# Reshaping an antibody against a helix-turn-helix protein

Our target was a helix-turn-helix type 11 domain-containing protein from Nitritalea halalkaliphila, possibly just one domain of it: MPMELFLQIERIKFLNQLLLQENTGPPEALAARLGISRSKLYAILEELRDIGLEIQYSRRRQTFYFQEGSRLQLEVHIRIIKKNRASA

Our starting binder was this antibody Fv: VH: QVQLVESGGVVVQPGGSLRLSCAASGFTFSTHEMHWVRQAPGKGLEWVSLIRGRTGIRHYSDSVKGRFTISRDNSKNSLYLQMNSLRTEDTALYYCAKLDMLNIPDNPDIAWGQGTLVTVSS VL: QSVLTQPPSASGTPGQRVTISCSGSSAKFGRRHINWYQHLPGTAPKLLIYSDDERASGVPDRFSGSKSGTSASLAISGLQSEDEADYYCAANYSGNRVVFGGGTKLTVL

Computed backbone of the complex, before any changes:
């Protein structure tokens, strides 16, 4: 598995945790905490909204949040399945 | 500075088709979510459709789903609405709109065009 | 059908304060941001209030917005004849649609 794939998985998990806690900070700070550009952050937020998650930004609380209390539950299971060696 | 100019509204018969256009300027069109909103005679504003900026995914109101298709051409800074199987209740002034649905900026640059009139009648 | 309810009309005399309400279901309304638009006949709709209570650029401070758990209000103080217009509240629903209230026709007597 490329290291970049695991980084993206961990980034989405971290973003989801921050959304659930309503503690993301403003867009620039959130992007920095995720190690991505602001443009990539907005693309990720578009993708989450396209699958039906209701996300908005609270300017007073300086956080993104879920409007409906809905959440993303992300479970990733990765196994390496190796062929047995031919008789040794 | 943002300008949106709709065109293509005409009189058509029920069951007909029509394509609306919206020319956009004054902002980065390719990354911005764009909307169509309509107002039937004597009625209020009704949201019709959106197309995302980055993903390009389209969403529709239930009243038009299956009959209307929103699209965009980023090379021409243009938004389109293909309307098929038109009904008399589709008669309305159709607005192109640049809306802010995430509520991020503290001075949102929301813009609407002046509208283009579609009349569906025999 | 709109899920945001506004009175169909409101009226006032020049100089008075008028309010226009906007309400939705209690389960969803309190966590949604409300925008207010002014729609003058023959013109494009104009943003007045965003994020419940913030005035858009160029909007006079006599326009103000507020929101409590089940309703939002647009207030216009010092009413002027040019304020005669249709007023709409709007909200995002499910991240993939926008809902407008039914609109309120404001008459300045």
């Amino acid at each position: 598995m490329p290291m970049e794939l695991f980084l993206q998985i961990e980034r989405i998990k971290f973003l989801n945790q921050l959304l659930l806690q309503e503690n993301t900070g403003p867009p620039e700070a959130l992007a920095a905490r995720l190690g991505i550009s602001r443009s990539k952050l907005y693309a990720i937020l578009e993708e989450l909204r396209d699958i039906g998650l209701e996300i908005q930004y609270s300017r007073r609380r300086q956080t993104f949040y879920f409007q409906e209390g809905s959440r993303l539950q992300l479970e990733v299971h990765i196994r390496i399945i190796k062929k047995n060696r031919a008789s040794a | 500075q943002v300008q949106l100019v709709e065109s293509g509204g005409v009189v058509v018969q029920p069951g007909g088709s029509l394509r609306l256009s919206c020319a956009a300027s004054g902002f980065t069109f390719s990354t911005h979510e764009m909307h169509w909103v309509r107002q039937a005679p004597g009625k209020g504003l009704e949201w019709v459709s959106l197309i995302r900026g980055r993903t390009g995914i389209r969403h529709y109101s239930d009243s038009v789903k299956g009959r209307f298709t929103i699209s965009r051409d980023n090379s021409k800074n243009s938004l389109y609405l293909q309307m098929n199987s038109l009904r008399t209740e589709d008669t309305a002034l159709y607005y192109c709109a640049k809306l802010d649905m995430l509520n991020i900026p503290d001075n949102p640059d929301i813009a609407w065009g002046q509208g283009t009139l579609v009349t569906v009648s025999s | 059908q709109s899920v945001l309810t506004q009175p169909p009309s409101a009226s006032g005399t020049p100089g008075q304060r008028v309010t226009i309400s906007c309400s939705g279901s209690s389960a969803k309304f309190g966590r949604r941001h409300i925008n207010w638009y002014q729609h003058l006949p023959g013109t494009a709709p104009k943003l007045l209030i965003y994020s419940d209570d913030e005035r858009a650029s160029g909007v006079p401070d006599r326009f103000s917005g507020s929101k409590s758990g089940t309703s939002a209000s647009l207030a216009i103080s010092g009413l002027q004849s040019e304020d005669e217009a249709d007023y709409y509240c709007a909200a995002n629903y499910s991240g993939n649609r926008v809902v407008f209230g039914g609109g309120t026709k404001l008459t300045v007597l």

Let's look at the site, numbering sequentially along each chain. Heavy CDR-H2 lay against a target helix carrying Y42, E46, R49 and D50. CDR-H3 reached the strand around target Y57, while light CDR-L1 met target Y65 through E68.

All structures and outcomes here came from computation, and none was measured experimentally. Each trial was compared with the parent, the best design up to that point.

## Trial 1: heavy R54Y + heavy N107Y + light R32G

Heavy R54 formed a salt bridge with target E46, heavy N107 had no lasting contact, and light R32 paired with target E54 and E68. The modelled interface improved, and this became the parent.

Heavy Y54 lay across target S39, Y42, A43 and E46, heavy Y107 stayed clear, and light G32 gave up the salt bridges. An aromatic ring may have suited that helix face, though no replacement was tested alone.

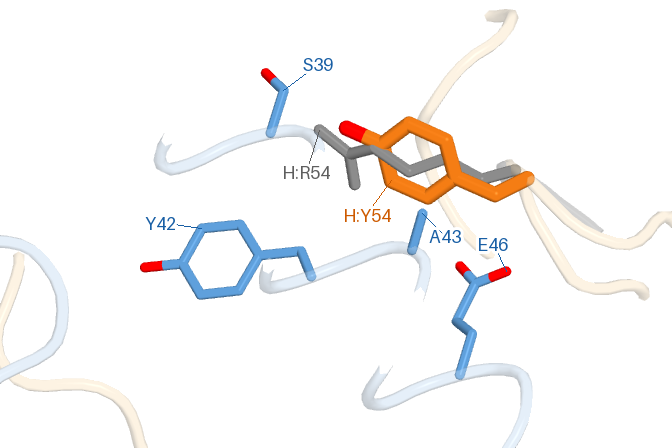
Heavy R54Y beside target S39, Y42, A43 and E46, with the old side chain gray, the new one orange and target residues blue. Each close-up shows one of several predicted models, with close polar atoms joined by dashes; the description keeps to bonds found in a majority of the models.

## Trial 2: heavy I104A + light S51K + light G95W

Heavy I104 rested against target Y42 and F64, while light S51 and G95 only grazed the target. The calculation strongly disfavored this set.

The pose shifted. Heavy A104 lost its contacts, light K51 brushed target Y57, and light W95 pressed against target R49, E54 and Q56. Lost hydrophobic packing or the tryptophan's bulk could have been responsible.

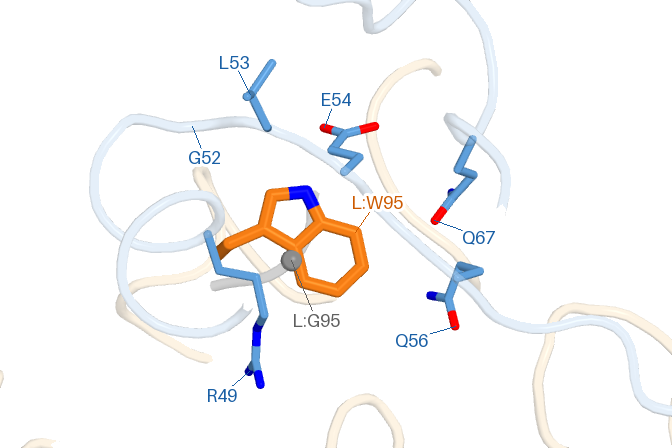
Light G95W with target R49, G52, L53, E54, Q56 and Q67.

## Trial 3: heavy I57K + light G95S

Heavy I57 touched target D50, and light G95 skimmed target R49 and E54. The pair was predicted to boost binding and was carried forward.

Light S95 hydrogen-bonded to the backbone of target R49, and heavy K57 lay against D50 without a salt bridge. A small hydroxyl and a positive charge near an acid could each have helped.

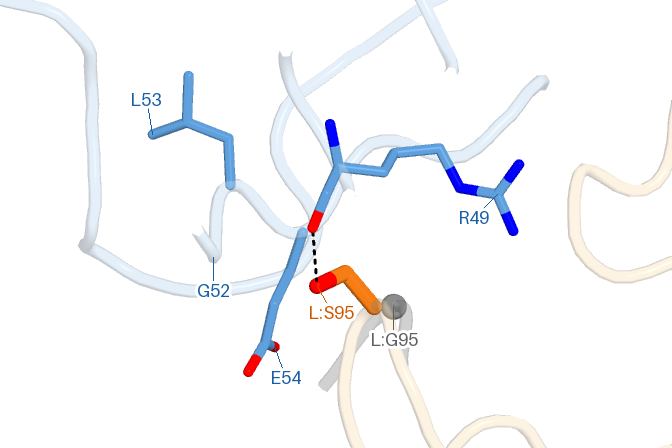
Light G95S with target R49, G52, L53 and E54.

## Trial 4: heavy M101L + heavy I104W + light N96W

Heavy M101 bonded through its backbone to target Q56, heavy I104 touched target Y42 and F64, and light N96 was peripheral. Here the modelled interface deteriorated.

Heavy W104 reached further, to target L45 and R49, and light W96 stayed marginal. But heavy L101 lost contact, and neighbouring L102 lost its backbone pairing with target Y57. Extra packing apparently could not compensate for a loosened loop.

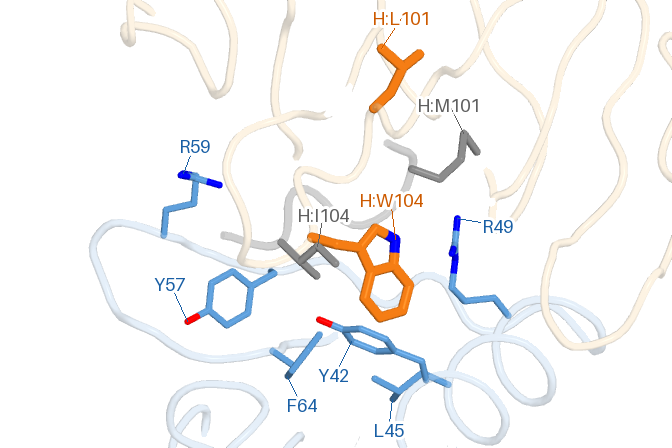
Heavy I104W and M101L with target Y42, L45, R49, Y57, R59 and F64.

## Trial 5: heavy K57H + light K28Y

Heavy K57 sat against target D50, while light K28 formed a salt bridge with target E54 and touched Q67 and E68. The variant was expected to be a weaker binder.

Heavy H57 gained a hydrogen bond to D50, but light Y28 merely brushed Q67. Removing positive charge beside acidic residues was a plausible cost.

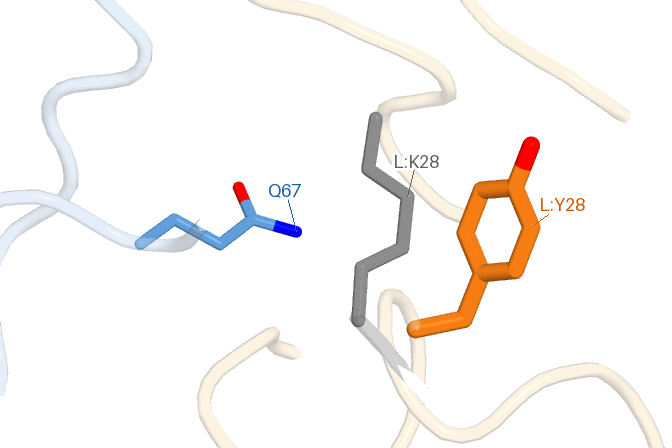
Light K28Y near target Q67, with the old binder laid onto the new pose.

## Trial 6: heavy R52Y + light K28R + light N96D

Heavy R52 paired with target D50, close to the like-charged R49. Light K28 paired with target E54, and light N96 hardly made contact. The set was predicted to be neutral, so the parent stayed.

Heavy Y52 kept the packing, heavy K57 took over the D50 salt bridge, and light R28 paired with E54 and E68. Light D96 stood clear. The charge pairing seemed to have been redistributed.

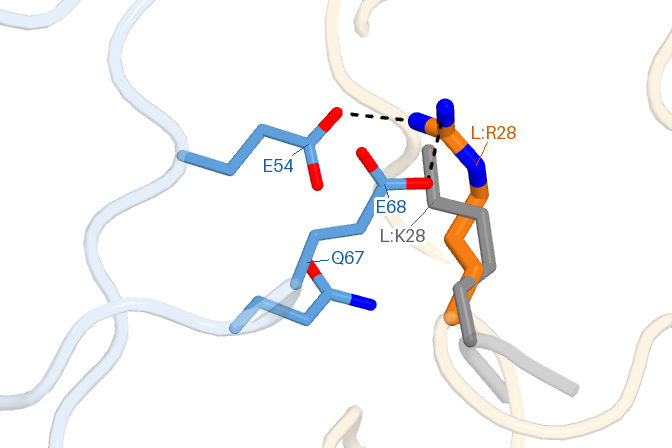
Light K28R with target E54, Q67 and E68.

## Trial 7: heavy M101S + heavy D106V

Heavy M101 held its backbone bond to target Q56, and heavy D106 paired with target R38, near the like-charged E28. These replacements were predicted to be deleterious.

Heavy V106 bonded through its backbone to target R59. Heavy S101 lost Q56, and the salt bridge from heavy E33 to target R49 disappeared. Both replacements of M101 had now accompanied a setback, suggesting that methionine supported the loop.

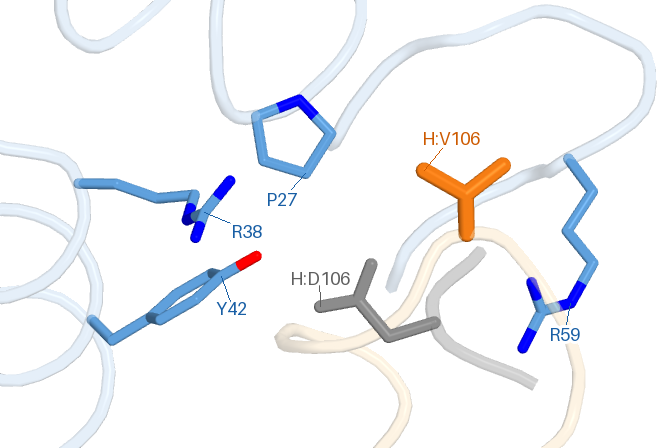
Heavy D106V with target P27, R38, Y42 and R59.

## Trial 8: heavy D106G + light N92P + light V98L

Again heavy D106 began paired with target R38. Light N92 skimmed target Q56 and Q67, and light V98 made no lasting contact. The calculation favored this combination, making it the parent.

Heavy G106 bonded to target R59 through its backbone. Light P92 and L98 added no contacts themselves, but light S95 and N96 gained hydrogen bonds to the backbone of target I55 and R49, respectively. Perhaps CDR-L3 had settled into a better shape.

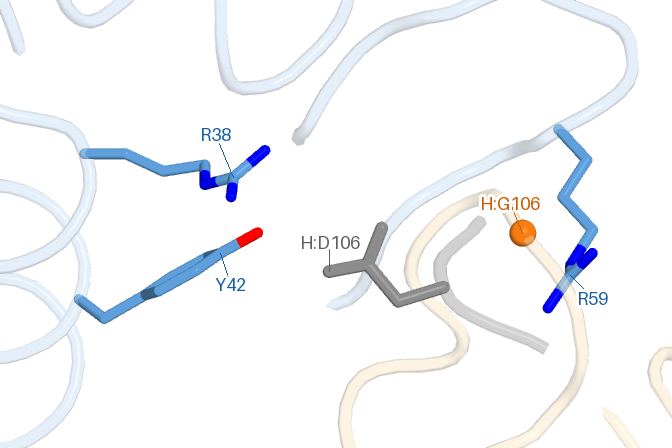
Heavy D106G with target R38, Y42 and R59.

## Trial 9: heavy E33W + light K28H + light S95D

Heavy E33 paired with target R49, light K28 paired with target E54 and E68, and light S95 bonded to the backbone of target L53 and I55. The set was predicted to diminish binding sharply.

No reliable pose emerged, so the new contacts were unknown. Removing charge partners while placing an acid near target E54 may have been too much.

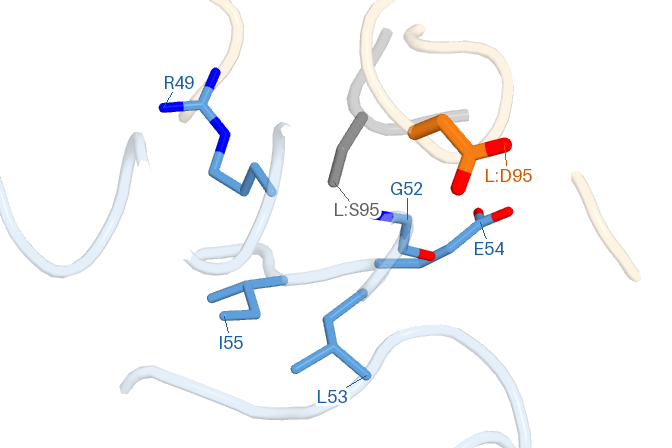
Light S95D with target R49, G52, L53, E54 and I55, the variant laid onto the parent's pose.

## Trial 10: light E54Q + light S94A

Light E54 had no lasting contact, and light S94 only grazed the target's own E54. The modelled interface was about as good as before, and the parent stayed.

Neither new residue engaged further, which probably explained the indifference.

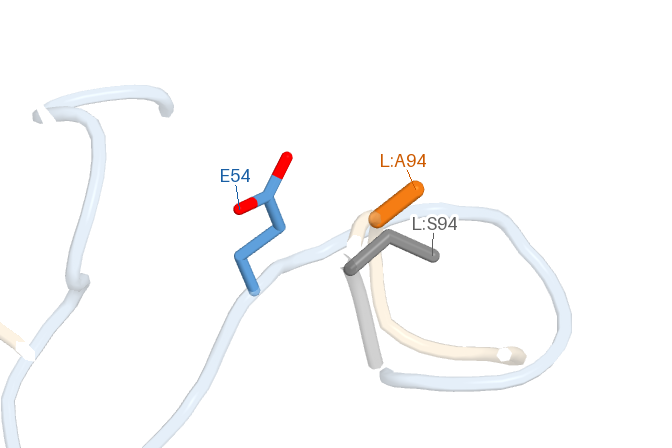
Light S94A near target E54.

## Trial 11: heavy R52Y + heavy I104N + light S94T

Heavy R52 paired with target D50, heavy I104 leaned on target Y42 and F64, and light S94 was marginal. A much weaker binder was expected from this set.

Heavy Y52 kept its packing and light T94 touched target E54. Heavy N104, however, scarcely reached the target, and heavy L102 and N103 lost their bonds to target Y57. Since R52Y had been tolerated earlier, suspicion fell on a polar residue facing an aromatic patch.

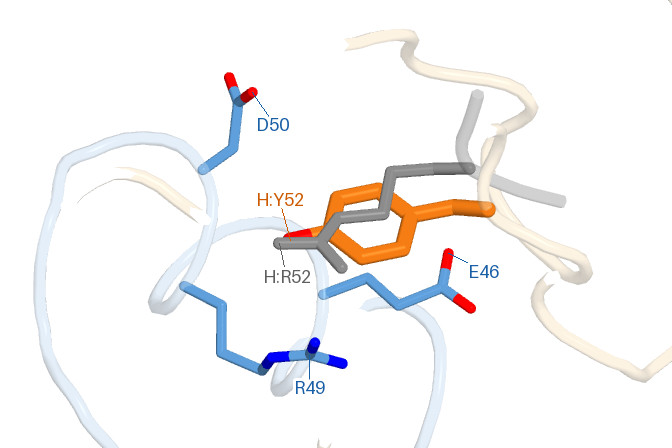
Heavy R52Y with target E46, R49 and D50.

## Trial 12: heavy T55V + light R31Y

Heavy T55 hydrogen-bonded to target D50. Light R31 paired with target E22 and bonded along Y65, F66 and Q67. The calculation disfavored the pair.

Heavy V55 kept its packing but had no hydroxyl for D50. Light Y31 lost the salt bridge and the bonds to the F66 and Q67 backbone. Either replacement could have been costly.

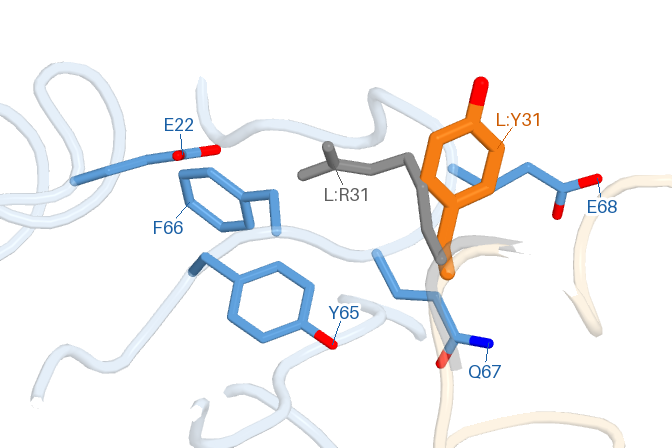
Light R31Y with target E22, Y65, F66, Q67 and E68.

## Trial 13: heavy R52Y + heavy P105F + light N96D

Heavy R52 paired with target D50, heavy P105 nestled against target P27 and Y57, and light N96 bonded to the backbone of target R49. The modelled interface deteriorated badly.

Heavy Y52 packed as before, heavy F105 moved to target Y42, and light D96 lost contact. R52Y and N96D had both been tolerated in trial 6, pointing toward the bulky phenylalanine, although N96 now had a bond to lose.

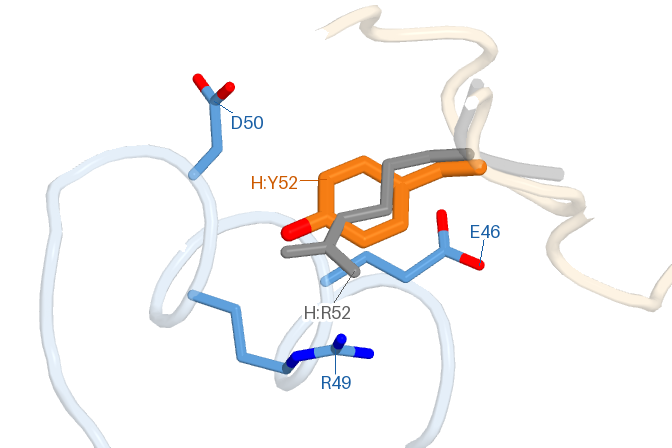
Heavy R52Y beside target E46, R49 and D50.

## Trial 14: heavy G106D + light S94T + light R97S

Heavy G106 had its backbone bond to target R59, while light S94 and R97 contributed little contact. The prediction was essentially unchanged, and the parent was kept.

Heavy D106 regained target R38 and bonded to Y42, while light T94 and S97 stayed peripheral. This suggested that glycine alone had not driven the gain in trial 8.

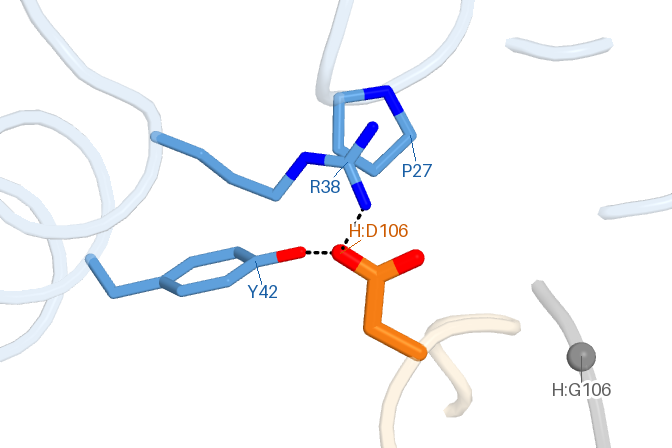
Heavy G106D with target P27, R38 and Y42, the old binder laid onto the new pose.

## Trial 15: heavy R52Y + light P92Y + light S95F

Heavy R52 paired with target D50, light P92 skimmed target Q56 and Q67, and light S95 bonded to the backbone of target L53 and I55. These replacements were predicted to be strongly deleterious.

Heavy Y52 again kept its packing, and light Y92 reached target R49. Light F95 had only a backbone bond to target E54. The new rings probably crowded CDR-L3, echoing the tryptophan in trial 2.

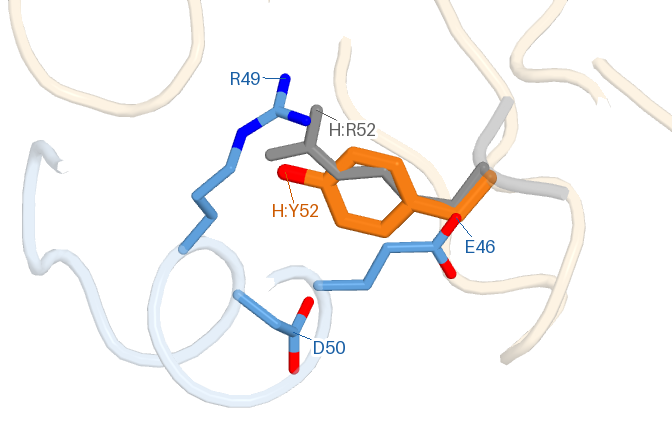
Heavy R52Y against target E46, R49 and D50.

## Trial 16: heavy R52L + heavy K57W + light S94A

Heavy R52 and K57 both met target D50, while light S94 grazed target E54. Predicted binding diminished.

Heavy L52 touched only target E46, heavy W57 lay against D50, and heavy H59 lost its D50 hydrogen bond. Light A94 remained marginal. Leaving D50 short of polar partners was the likely problem.

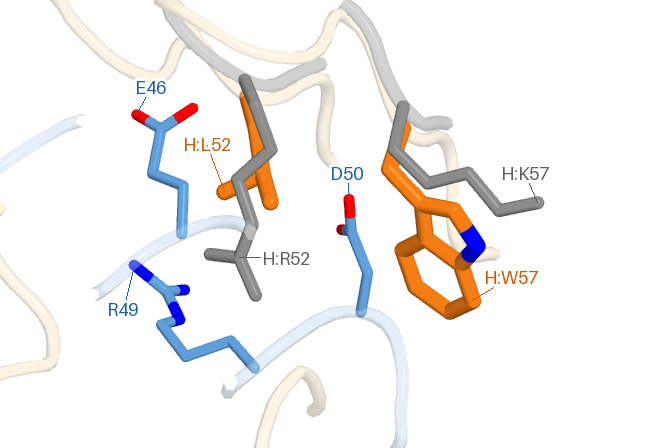
Heavy R52L and K57W with target E46, R49 and D50.

## Trial 17: heavy Y54F + light R31S + light S51N

Heavy Y54 covered the target helix, light R31 engaged target E22 and Y65 through Q67, and light S51 brushed target R59. The calculation showed no real preference, leaving the parent in place.

Heavy F54 kept the same contacts, so the hydroxyl looked dispensable. Light N51 settled against R59, and light S31 retained only the backbone bond to Y65. Losing the arginine's contacts therefore could not fully explain trial 12.

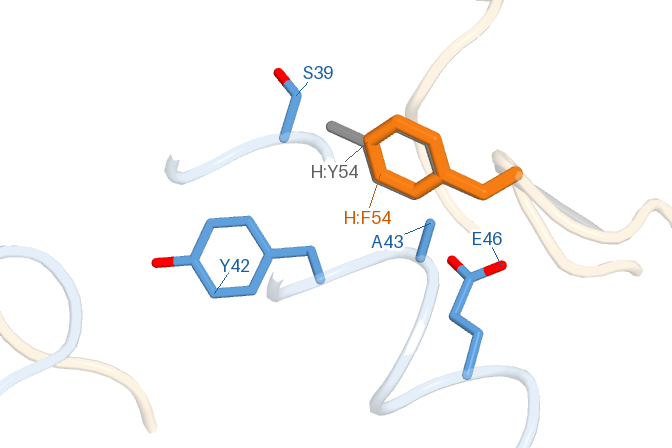
Heavy Y54F with target S39, Y42, A43 and E46.

## Trial 18: heavy P105V + light S94R

Heavy P105 rested on target P27 and Y57, and light S94 lay at the edge of target E54. The pair was predicted to be neutral and was not kept.

Heavy V105 traded that packing for a backbone bond to target R59, while heavy I104 picked up Y57. Light R94 formed no salt bridge. A compact side chain apparently sufficed at heavy 105.

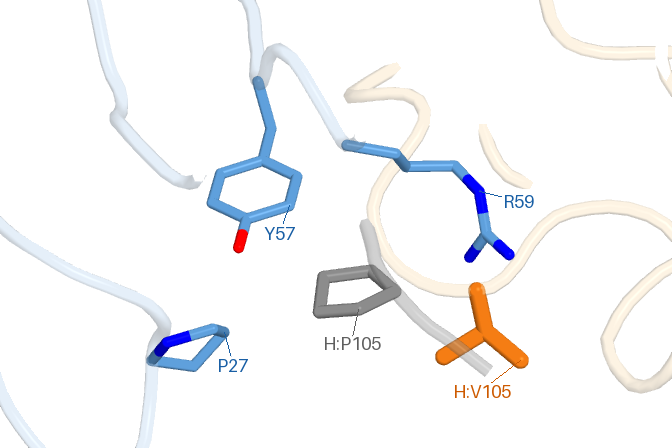
Heavy P105V with target P27, Y57 and R59.

## The final design

The best design came from trial 8. It carried heavy R54Y + I57K + D106G + N107Y and light R32G + N92P + G95S + V98L. It was expected to be a far stronger binder than the start, with a confidently modelled interface.

Its sequence was: VH: QVQLVESGGVVVQPGGSLRLSCAASGFTFSTHEMHWVRQAPGKGLEWVSLIRGYTGKRHYSDSVKGRFTISRDNSKNSLYLQMNSLRTEDTALYYCAKLDMLNIPGYPDIAWGQGTLVTVSS VL: QSVLTQPPSASGTPGQRVTISCSGSSAKFGRGHINWYQHLPGTAPKLLIYSDDERASGVPDRFSGSKSGTSASLAISGLQSEDEADYYCAAPYSSNRLVFGGGTKLTVL

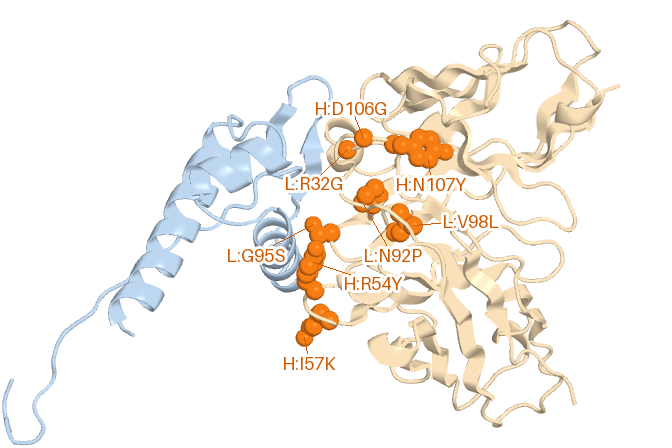
The final complex, with the target pale blue, the binder pale orange and side chains that differ from the start as orange spheres.

## What this target wants

So what should we take away, remembering that the replacements always came in groups? Along the target helix, the predictions favored an aromatic ring at heavy 54, heavy E33 opposite R49, and polar or basic partners for D50 at heavy 52, 55, 57 and 59. In CDR-H3, they favored keeping M101, the backbone pairing of L102 with target Y57, isoleucine at 104 against target Y42 and F64, and a compact residue at 105.

On the light chain, they favored a positive charge at 28, near target E54 and E68, and a small hydrogen-bonding serine at 95. Light 94 tolerated varied side chains.

The predictions argued against shrinking heavy I104, enlarging it or making it polar, against bulky rings at heavy 105 or light 95, and against stripping the charged partners from the target's acidic residues.